User: What is the target, and where is its site?

Advisor: It is a bacterial DUF1697 domain-containing protein, possibly just one domain of it. The site is a mostly helical surface formed by stretches near both ends of the chain.

User: Here is the target: MLIFNRKDLLTAIESNPFPKAVSDPKTLHFFFLAEPASDPDMEALDNAKTSTEKYKLTDRVFYLHAPDGIARSKVAANAEKHLGVVTTARNYRTVDKVLSMVAAT

And the starting binder, a nanobody: QVQLVESGGGLVQAGGSLRLSCAASGFTFRLRAMAWYRQAPGKEREWVAAITGIGDTTKYADSVKGRFTISRDNAKNTVYLQMNSLKPEDTAVYYCYVLGSKDYWGQGTQVTVSA

Predicted structure:
Amino acid sequence: MLIFNRKDLLTAIESNPFPKAVSDPKTLHFFFLAEPASDPDMEALDNAKTSTEKYKLTDRVFYLHAPDGIARSKVAANAEKHLGVVTTARNYRTVDKVLSMVAAT
Amino acid sequence: QVQLVESGGGLVQAGGSLRLSCAASGFTFRLRAMAWYRQAPGKEREWVAAITGIGDTTKYADSVKGRFTISRDNAKNTVYLQMNSLKPEDTAVYYCYVLGSKDYWGQGTQVTVSA
């Protein structure tokens, strides 16, 4: 289980390159990295994505916007393989709930 | 810069209602969970209610469940606290809160509930 402090969680949310996708939160997933991906296979990720999918990799989070859903996403299915690191994936509704729990302390 | 400005406090008799508002600026409002806290004289600040950035999930302290409702209007960058069935123990300064690089608080609005 990846544990984030409140600053890191907020940074992940604020760095979200797909802010409009939050209105349909099941299409937006944050893959929290266990450690930075030192040698990610970005060509493989590009080859896996559909024309509607978009992603962005940062040191801490791999963001995936999958408008057609994650169940058929080859990017989502192969993210750990191509990034070379363990990830924990959460849709945006879950991320938002975790932030609200932190705000309630 | 993050700014939170509360309004809507006042004096009300027990059993009455008030609606607090918090106008927010300086951040992307729809991406941030918001909360209300309160502080009574001589007591520590305590959490009252929280709402997700989307606005679809709310949570309440046990002492206010069923009486208070937190809501938000992301088009107006405003969070609300509807306070019904007010009791004297609800008397406090109420603060709007957002989690940022640090804790951000409004100036507070006084709510006073007379017996």

How does it sit?

Advisor: Every structure and outcome here is computed, not measured. Numbering is sequential along each chain, with no antibody scheme. The binder's CDR1 lies against target L10, E14, V22, L99 and S100, CDR2 around target D96, and CDR3 by target R6 and A103. The framework meets the target's C-terminus. Each step is compared with the incumbent, the best design so far.

User: What does R32Y/G53H do?

Advisor: Binder R32 in CDR1 rests on target L10 and forms a salt bridge with E14, while G53 in CDR2 hydrogen-bonds through its backbone to target D96. The variant scores far below the starting design and has no reliable placement. Losing the salt bridge may matter, but the two substitutions cannot be separated.

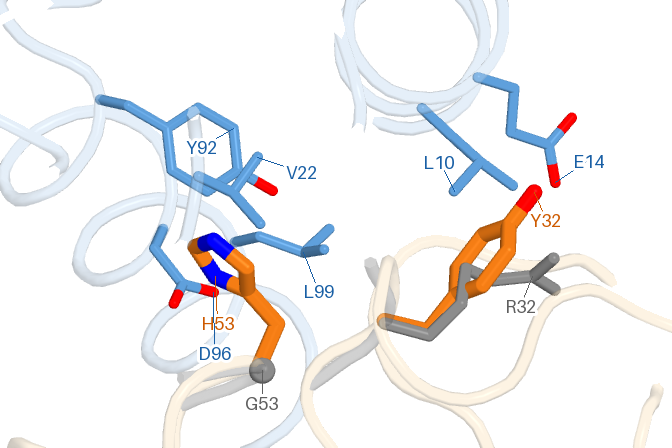
R32Y/G53H laid onto the earlier pose near target L10, E14 and D96, with old side chains gray, new ones orange and target residues blue. Throughout, dashed lines are the polar contacts of just the one model drawn; the text follows the consensus of the predictions, so the two can differ.

User: And R30H/L99H?

Advisor: Binder R30 in CDR1 grazes target P19 and V22, and binder L99 in CDR3 leans on target R6. The pair comes out far behind in the prediction, with no dependable pose. Polar histidine may be a poor replacement for leucine against the arginine's hydrocarbon stem.

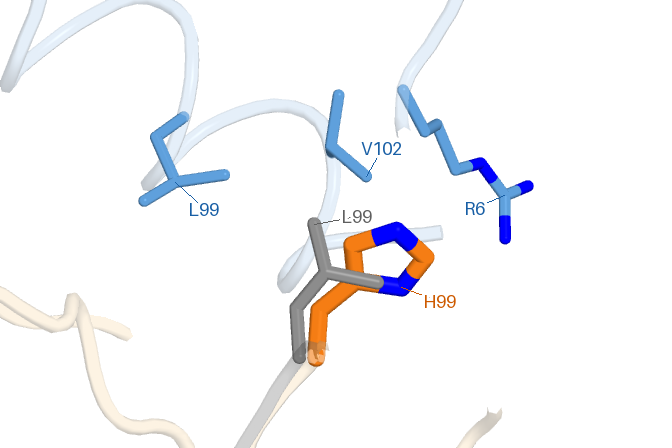
L99H near target R6, L99 and V102.

User: What about L99I alone?

Advisor: This replaces the same leucine against target R6 with its isomer. It scores far below the incumbent, and the binder is not convincingly docked. Isoleucine branches closer to the backbone, which might not suit the loop in this design, but no contacts are available to confirm that.

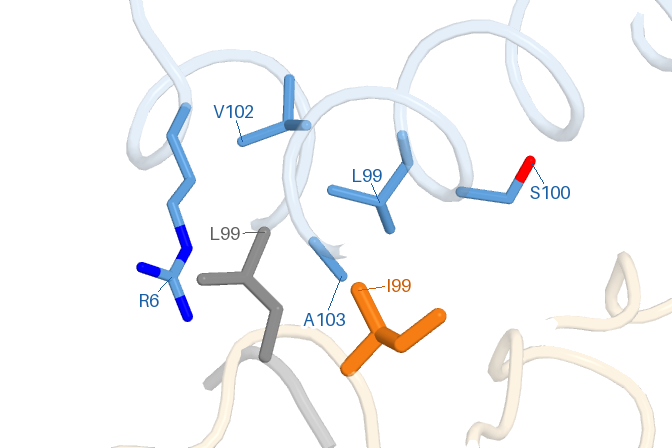
L99I among target R6, L99, S100, V102 and A103.

User: How does Y97F fare?

Advisor: Binder Y97 in CDR3 hydrogen-bonds to target R6 and lies against A103. The substitution comes out ahead in the prediction and becomes the incumbent. Phenylalanine keeps the A103 contact without the hydrogen bond, and binder Y37 stops packing against target T105. The nonpolar ring seems to be what counts, with the hydroxyl perhaps costing more to bury than its bond repays.

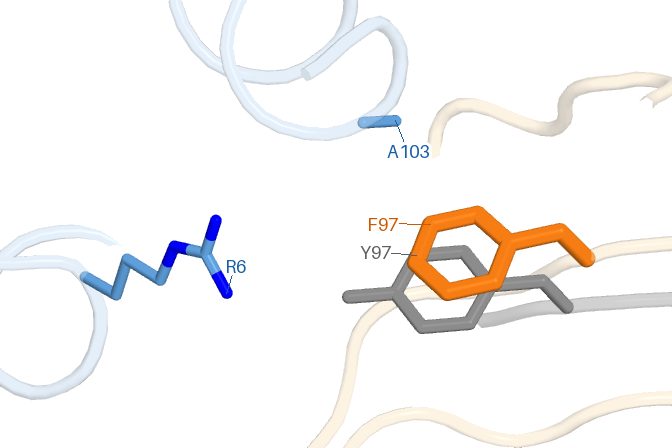
Y97F beside target R6 and A103.

User: Next, T52S/F97Y?

Advisor: Binder T52 in CDR2 sits against target D96 and K97, and binder F97 against target A103. This step scores below the incumbent. Serine gains a hydrogen bond to D96 but loses K97, and binder D56 ends up near the like-charged D96. Tyrosine returns without its bond to target R6. That reversal could explain the drop, so serine's share is unclear.

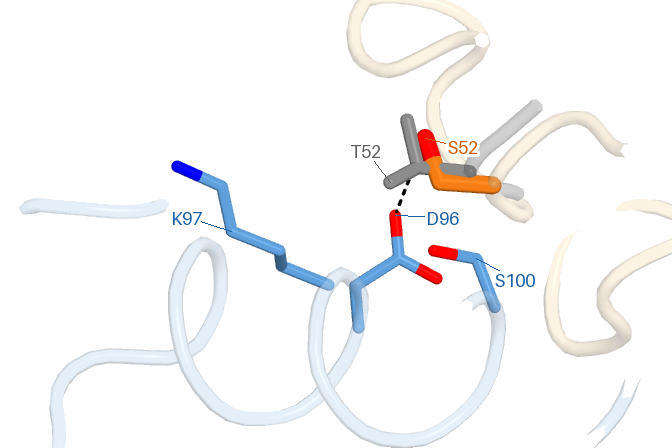
T52S near target D96, K97 and S100.

User: What happens with R30S/T52N?

Advisor: In the incumbent, binder R30 hydrogen-bonds to the backbone of target P19, and T52 touches target D96 and K97. The variant falls far behind in the prediction. S30 only brushes target V22, while N52, like serine, bonds to D96 and lets go of K97. Packing shifts elsewhere too, with binder F97 leaving target A103. An added hydrogen bond apparently does not offset these losses.

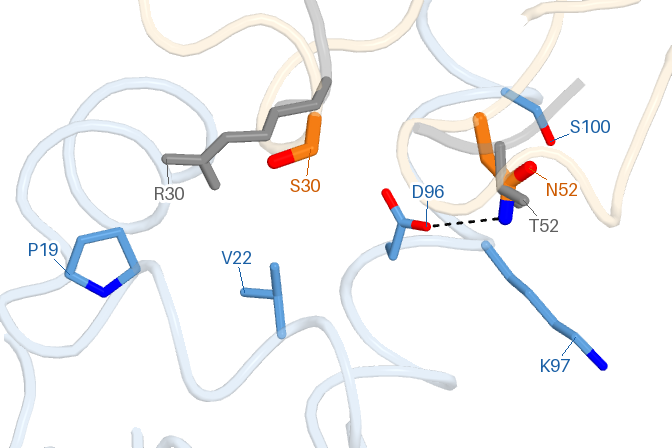
R30S/T52N with target P19, V22, D96, K97 and S100.

User: And A50M/F97H?

Advisor: Binder A50 in CDR2 just reaches target S100 and A104, and F97 covers target A103. Together the substitutions score far below the incumbent, leaving the pose uncertain. Methionine may crowd the helix, or histidine may be too polar for the alanine it faces.

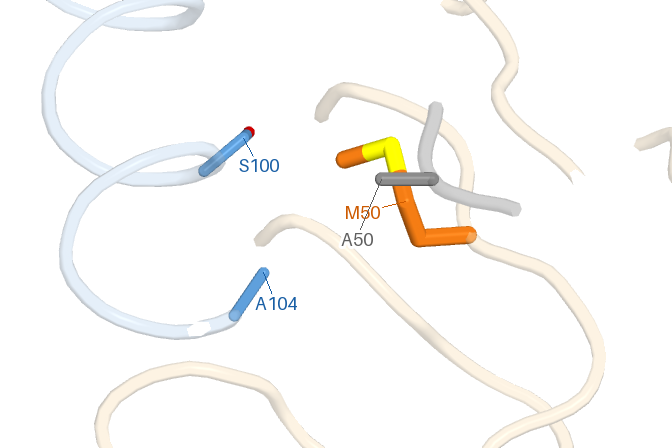
A50M beside target S100 and A104.

User: What does I51V change?

Advisor: Binder I51 in CDR2 has only a glancing contact with target S100. The variant scores about level with the incumbent, which stays. Valine touches S100 just as lightly, so the missing methyl probably does little at the interface.

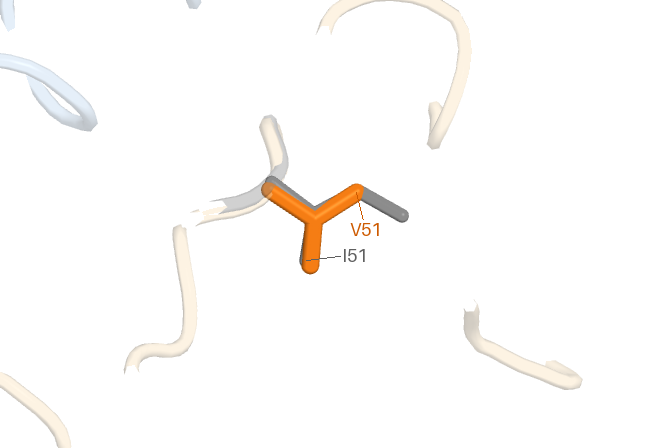
I51V, with no target residue close enough to be drawn.

User: How about R30Y/D56K?

Advisor: Binder R30 bonds to the target P19 backbone, and D56 in CDR2 lies against target R93 in a salt bridge. The pair comes out far behind in the prediction. Y30 settles on target V22, but K56 finds no lasting partner. Putting a positive charge near R93 is a plausible cause, though the P19 bond disappears as well.

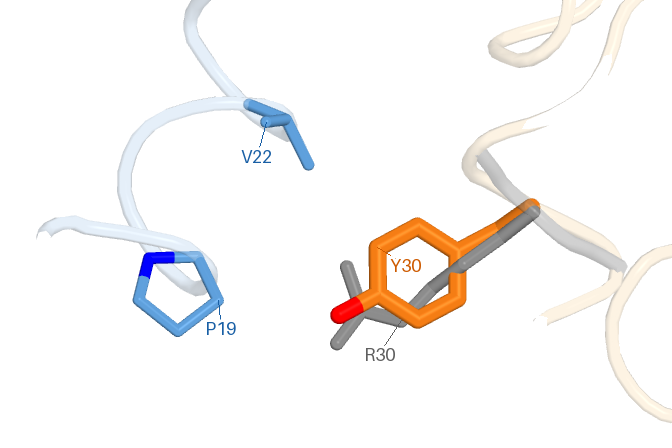
R30Y near target P19 and V22.

User: And L99I/S101P?

Advisor: Binder L99 now touches target R6 and V102, while S101, also in CDR3, makes no consistent contact. This step scores above the incumbent and replaces it. I99 nestles among target R6, L99, V102 and A103, P101 skims target R6 and L10, and binder L31 gains target I13. Since L99I alone fared badly on the starting design, context evidently matters. Proline may stiffen the loop in a shape that suits isoleucine, but F97 is also present this time.

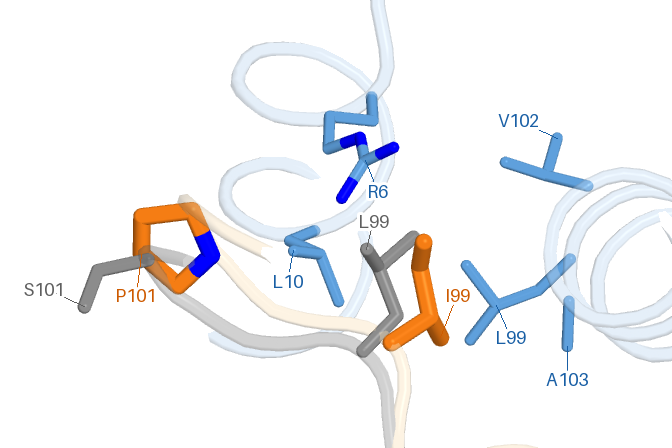
L99I/S101P with target R6, L10, L99, V102 and A103.

User: What comes of G53A/G100A?

Advisor: Both binder glycines make backbone hydrogen bonds, G53 to target D96 and G100 in CDR3 to target R6. The variant scores far below the incumbent. A53 keeps its bond, but A100 loses steady contact, and binder L31 leaves target I13. This suggests that CDR3 relies on glycine's backbone freedom, although neither substitution is isolated.

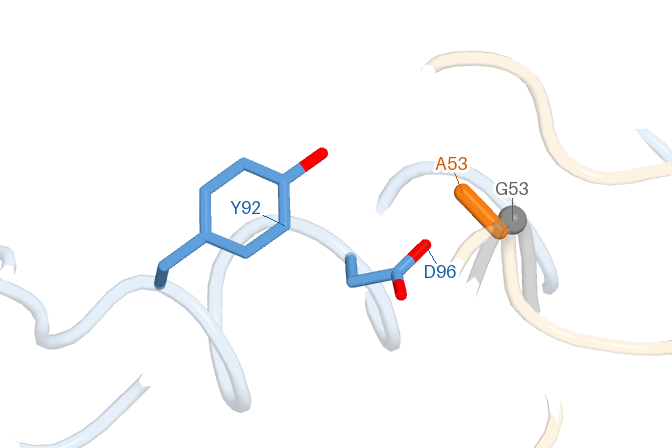
G53A beside target Y92 and D96.

User: And T52S/G53S?

Advisor: Binder T52 rests on target D96 and K97, next to the G53 backbone bond to D96. The prediction puts this pair far behind, without a trustworthy pose. Serine lacks threonine's methyl and lost the K97 contact earlier, which may contribute here.

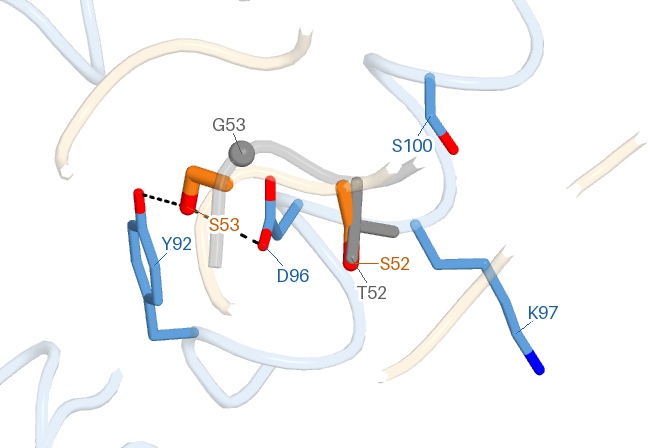
T52S/G53S near target Y92, D96, K97 and S100.

User: What about G53P/D56S?

Advisor: Binder G53 supplies the backbone bond to target D96, and D56 the salt bridge to target R93. The result scores far below the incumbent. The pose shifts: P53 meets target L99, S56 bonds to D96, and binder Y37 loses its bond to the target A103 backbone. Proline has no backbone NH to donate and serine no charge, so CDR2 probably loses both anchors.

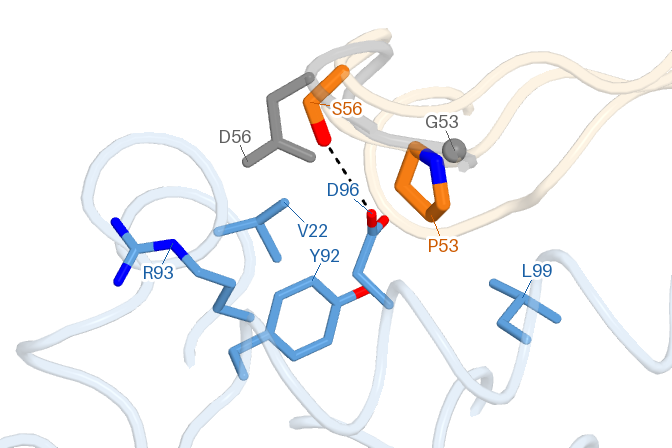
G53P/D56S with target V22, Y92, R93, D96 and L99.

User: How does A33P/I54L do?

Advisor: Binder A33 in CDR1 lies on target L99 and S100. I54 in CDR2 contacts target P25, Y92 and D96, with a backbone bond to D96. The pair comes out ahead in the prediction and is carried forward. P33 keeps alanine's partners, and L54 keeps isoleucine's while also reaching target R93. A stiffer CDR1 or a better-fitting leucine could be responsible, or both.

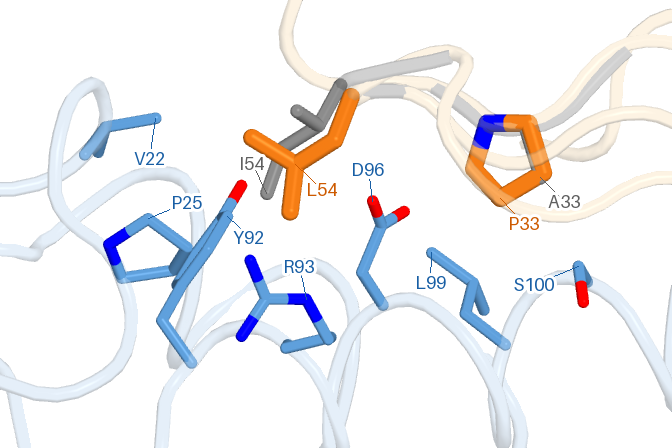
A33P/I54L against target V22, P25, Y92, R93, D96, L99 and S100.

User: And G53D/G100Y?

Advisor: Binder G53 still bonds to target D96, while G100 now lightly touches target R6 and L10. This variant scores far below the incumbent, and no firm pose emerges. Aspartate would bring negative charge beside D96, and tyrosine might distort CDR3.

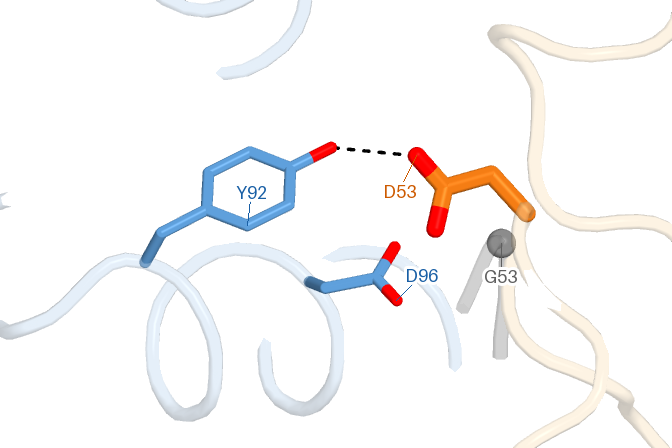
G53D near target Y92 and D96.

User: What does P33E/L54F do?

Advisor: Binder P33 sits on target L99 and S100, and L54 against target P25, Y92, R93 and D96. The step comes out far behind in the prediction, with the binder's position unresolved. Glutamate may bury a charge against leucine, and phenylalanine may be too bulky for its spot.

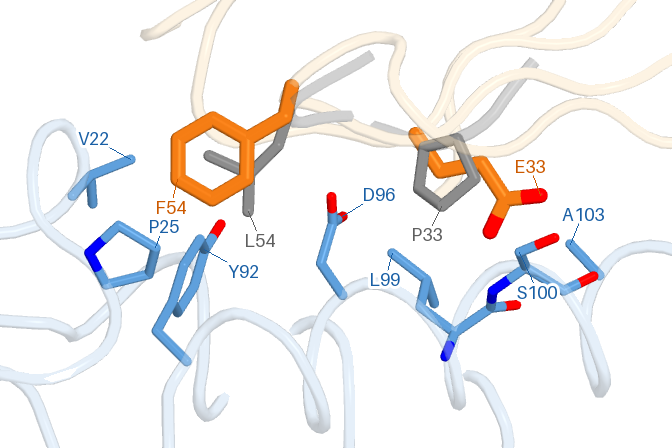
P33E/L54F with target V22, P25, Y92, D96, L99, S100 and A103.

User: And G53M?

Advisor: Binder G53 contributes its backbone bond to target D96. The substitution scores about the same as the incumbent, which is retained. Methionine keeps the bond and adds contacts with target I13, Y92 and D96, while binder L54 stops packing on D96. So glycine is not essential here, and the earlier losses involving this position cannot be blamed simply on adding a side chain.

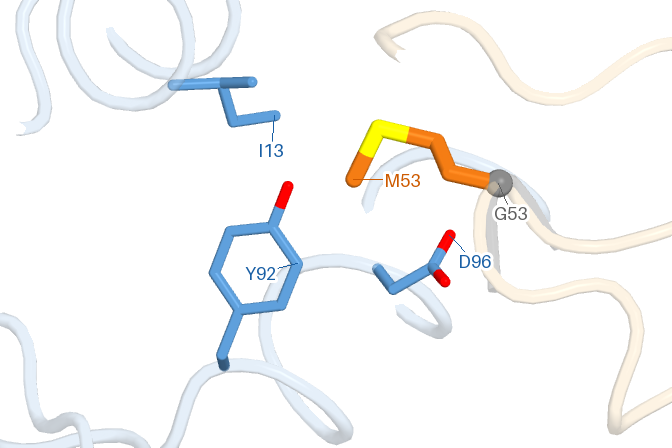
G53M among target I13, Y92 and D96.

User: Which design is best overall?

Advisor: The one carrying A33P/I54L/Y97F/L99I/S101P. It scores far above the start and has a confidently predicted interface, though whether it really binds is unknown.

Its sequence is: QVQLVESGGGLVQAGGSLRLSCAASGFTFRLRPMAWYRQAPGKEREWVAAITGLGDTTKYADSVKGRFTISRDNAKNTVYLQMNSLKPEDTAVYYCFVIGPKDYWGQGTQVTVSA

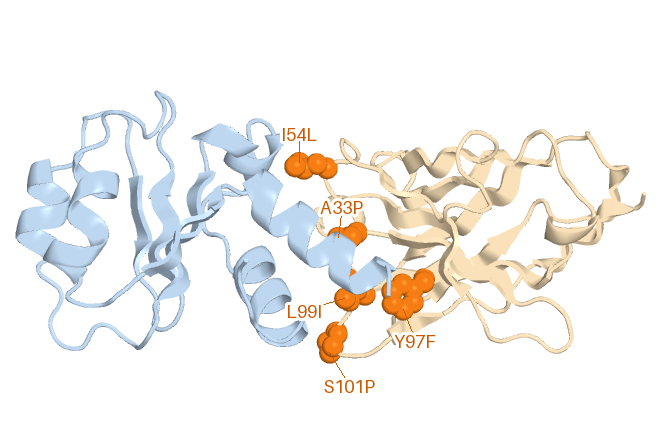
The whole final complex, with the target pale blue, the binder pale orange and side chains that differ from the start as orange spheres.

User: What does this target want from a binder?

Advisor: The predictions favor nonpolar packing along the target's C-terminal helix: compact P33 on target L99 and S100, F97 on target A103, and I99, in the company of P101, by target R6, L99 and V102. Binder L31 and L54 add aliphatic contacts with target I13 and with P25 and Y92, respectively. Around target D96, the favored arrangement has backbone hydrogen bonds from binder positions 53 and 54, with T52 and T57 against target K97.

Complementary charges accompany this packing: binder R32 with target E14, D56 with target R93, and D103 with target R6. Framework Y37 and W47 hold the target's C-terminus, though they, like L31, T57 and D103, are never varied.

The predictions lean against polar rings at binder 97 and 99, charge at 33, proline or acid at 53, and replacing R30, R32, T52, D56 or G100. Those warnings come mostly from paired substitutions, so each is tentative for any single position.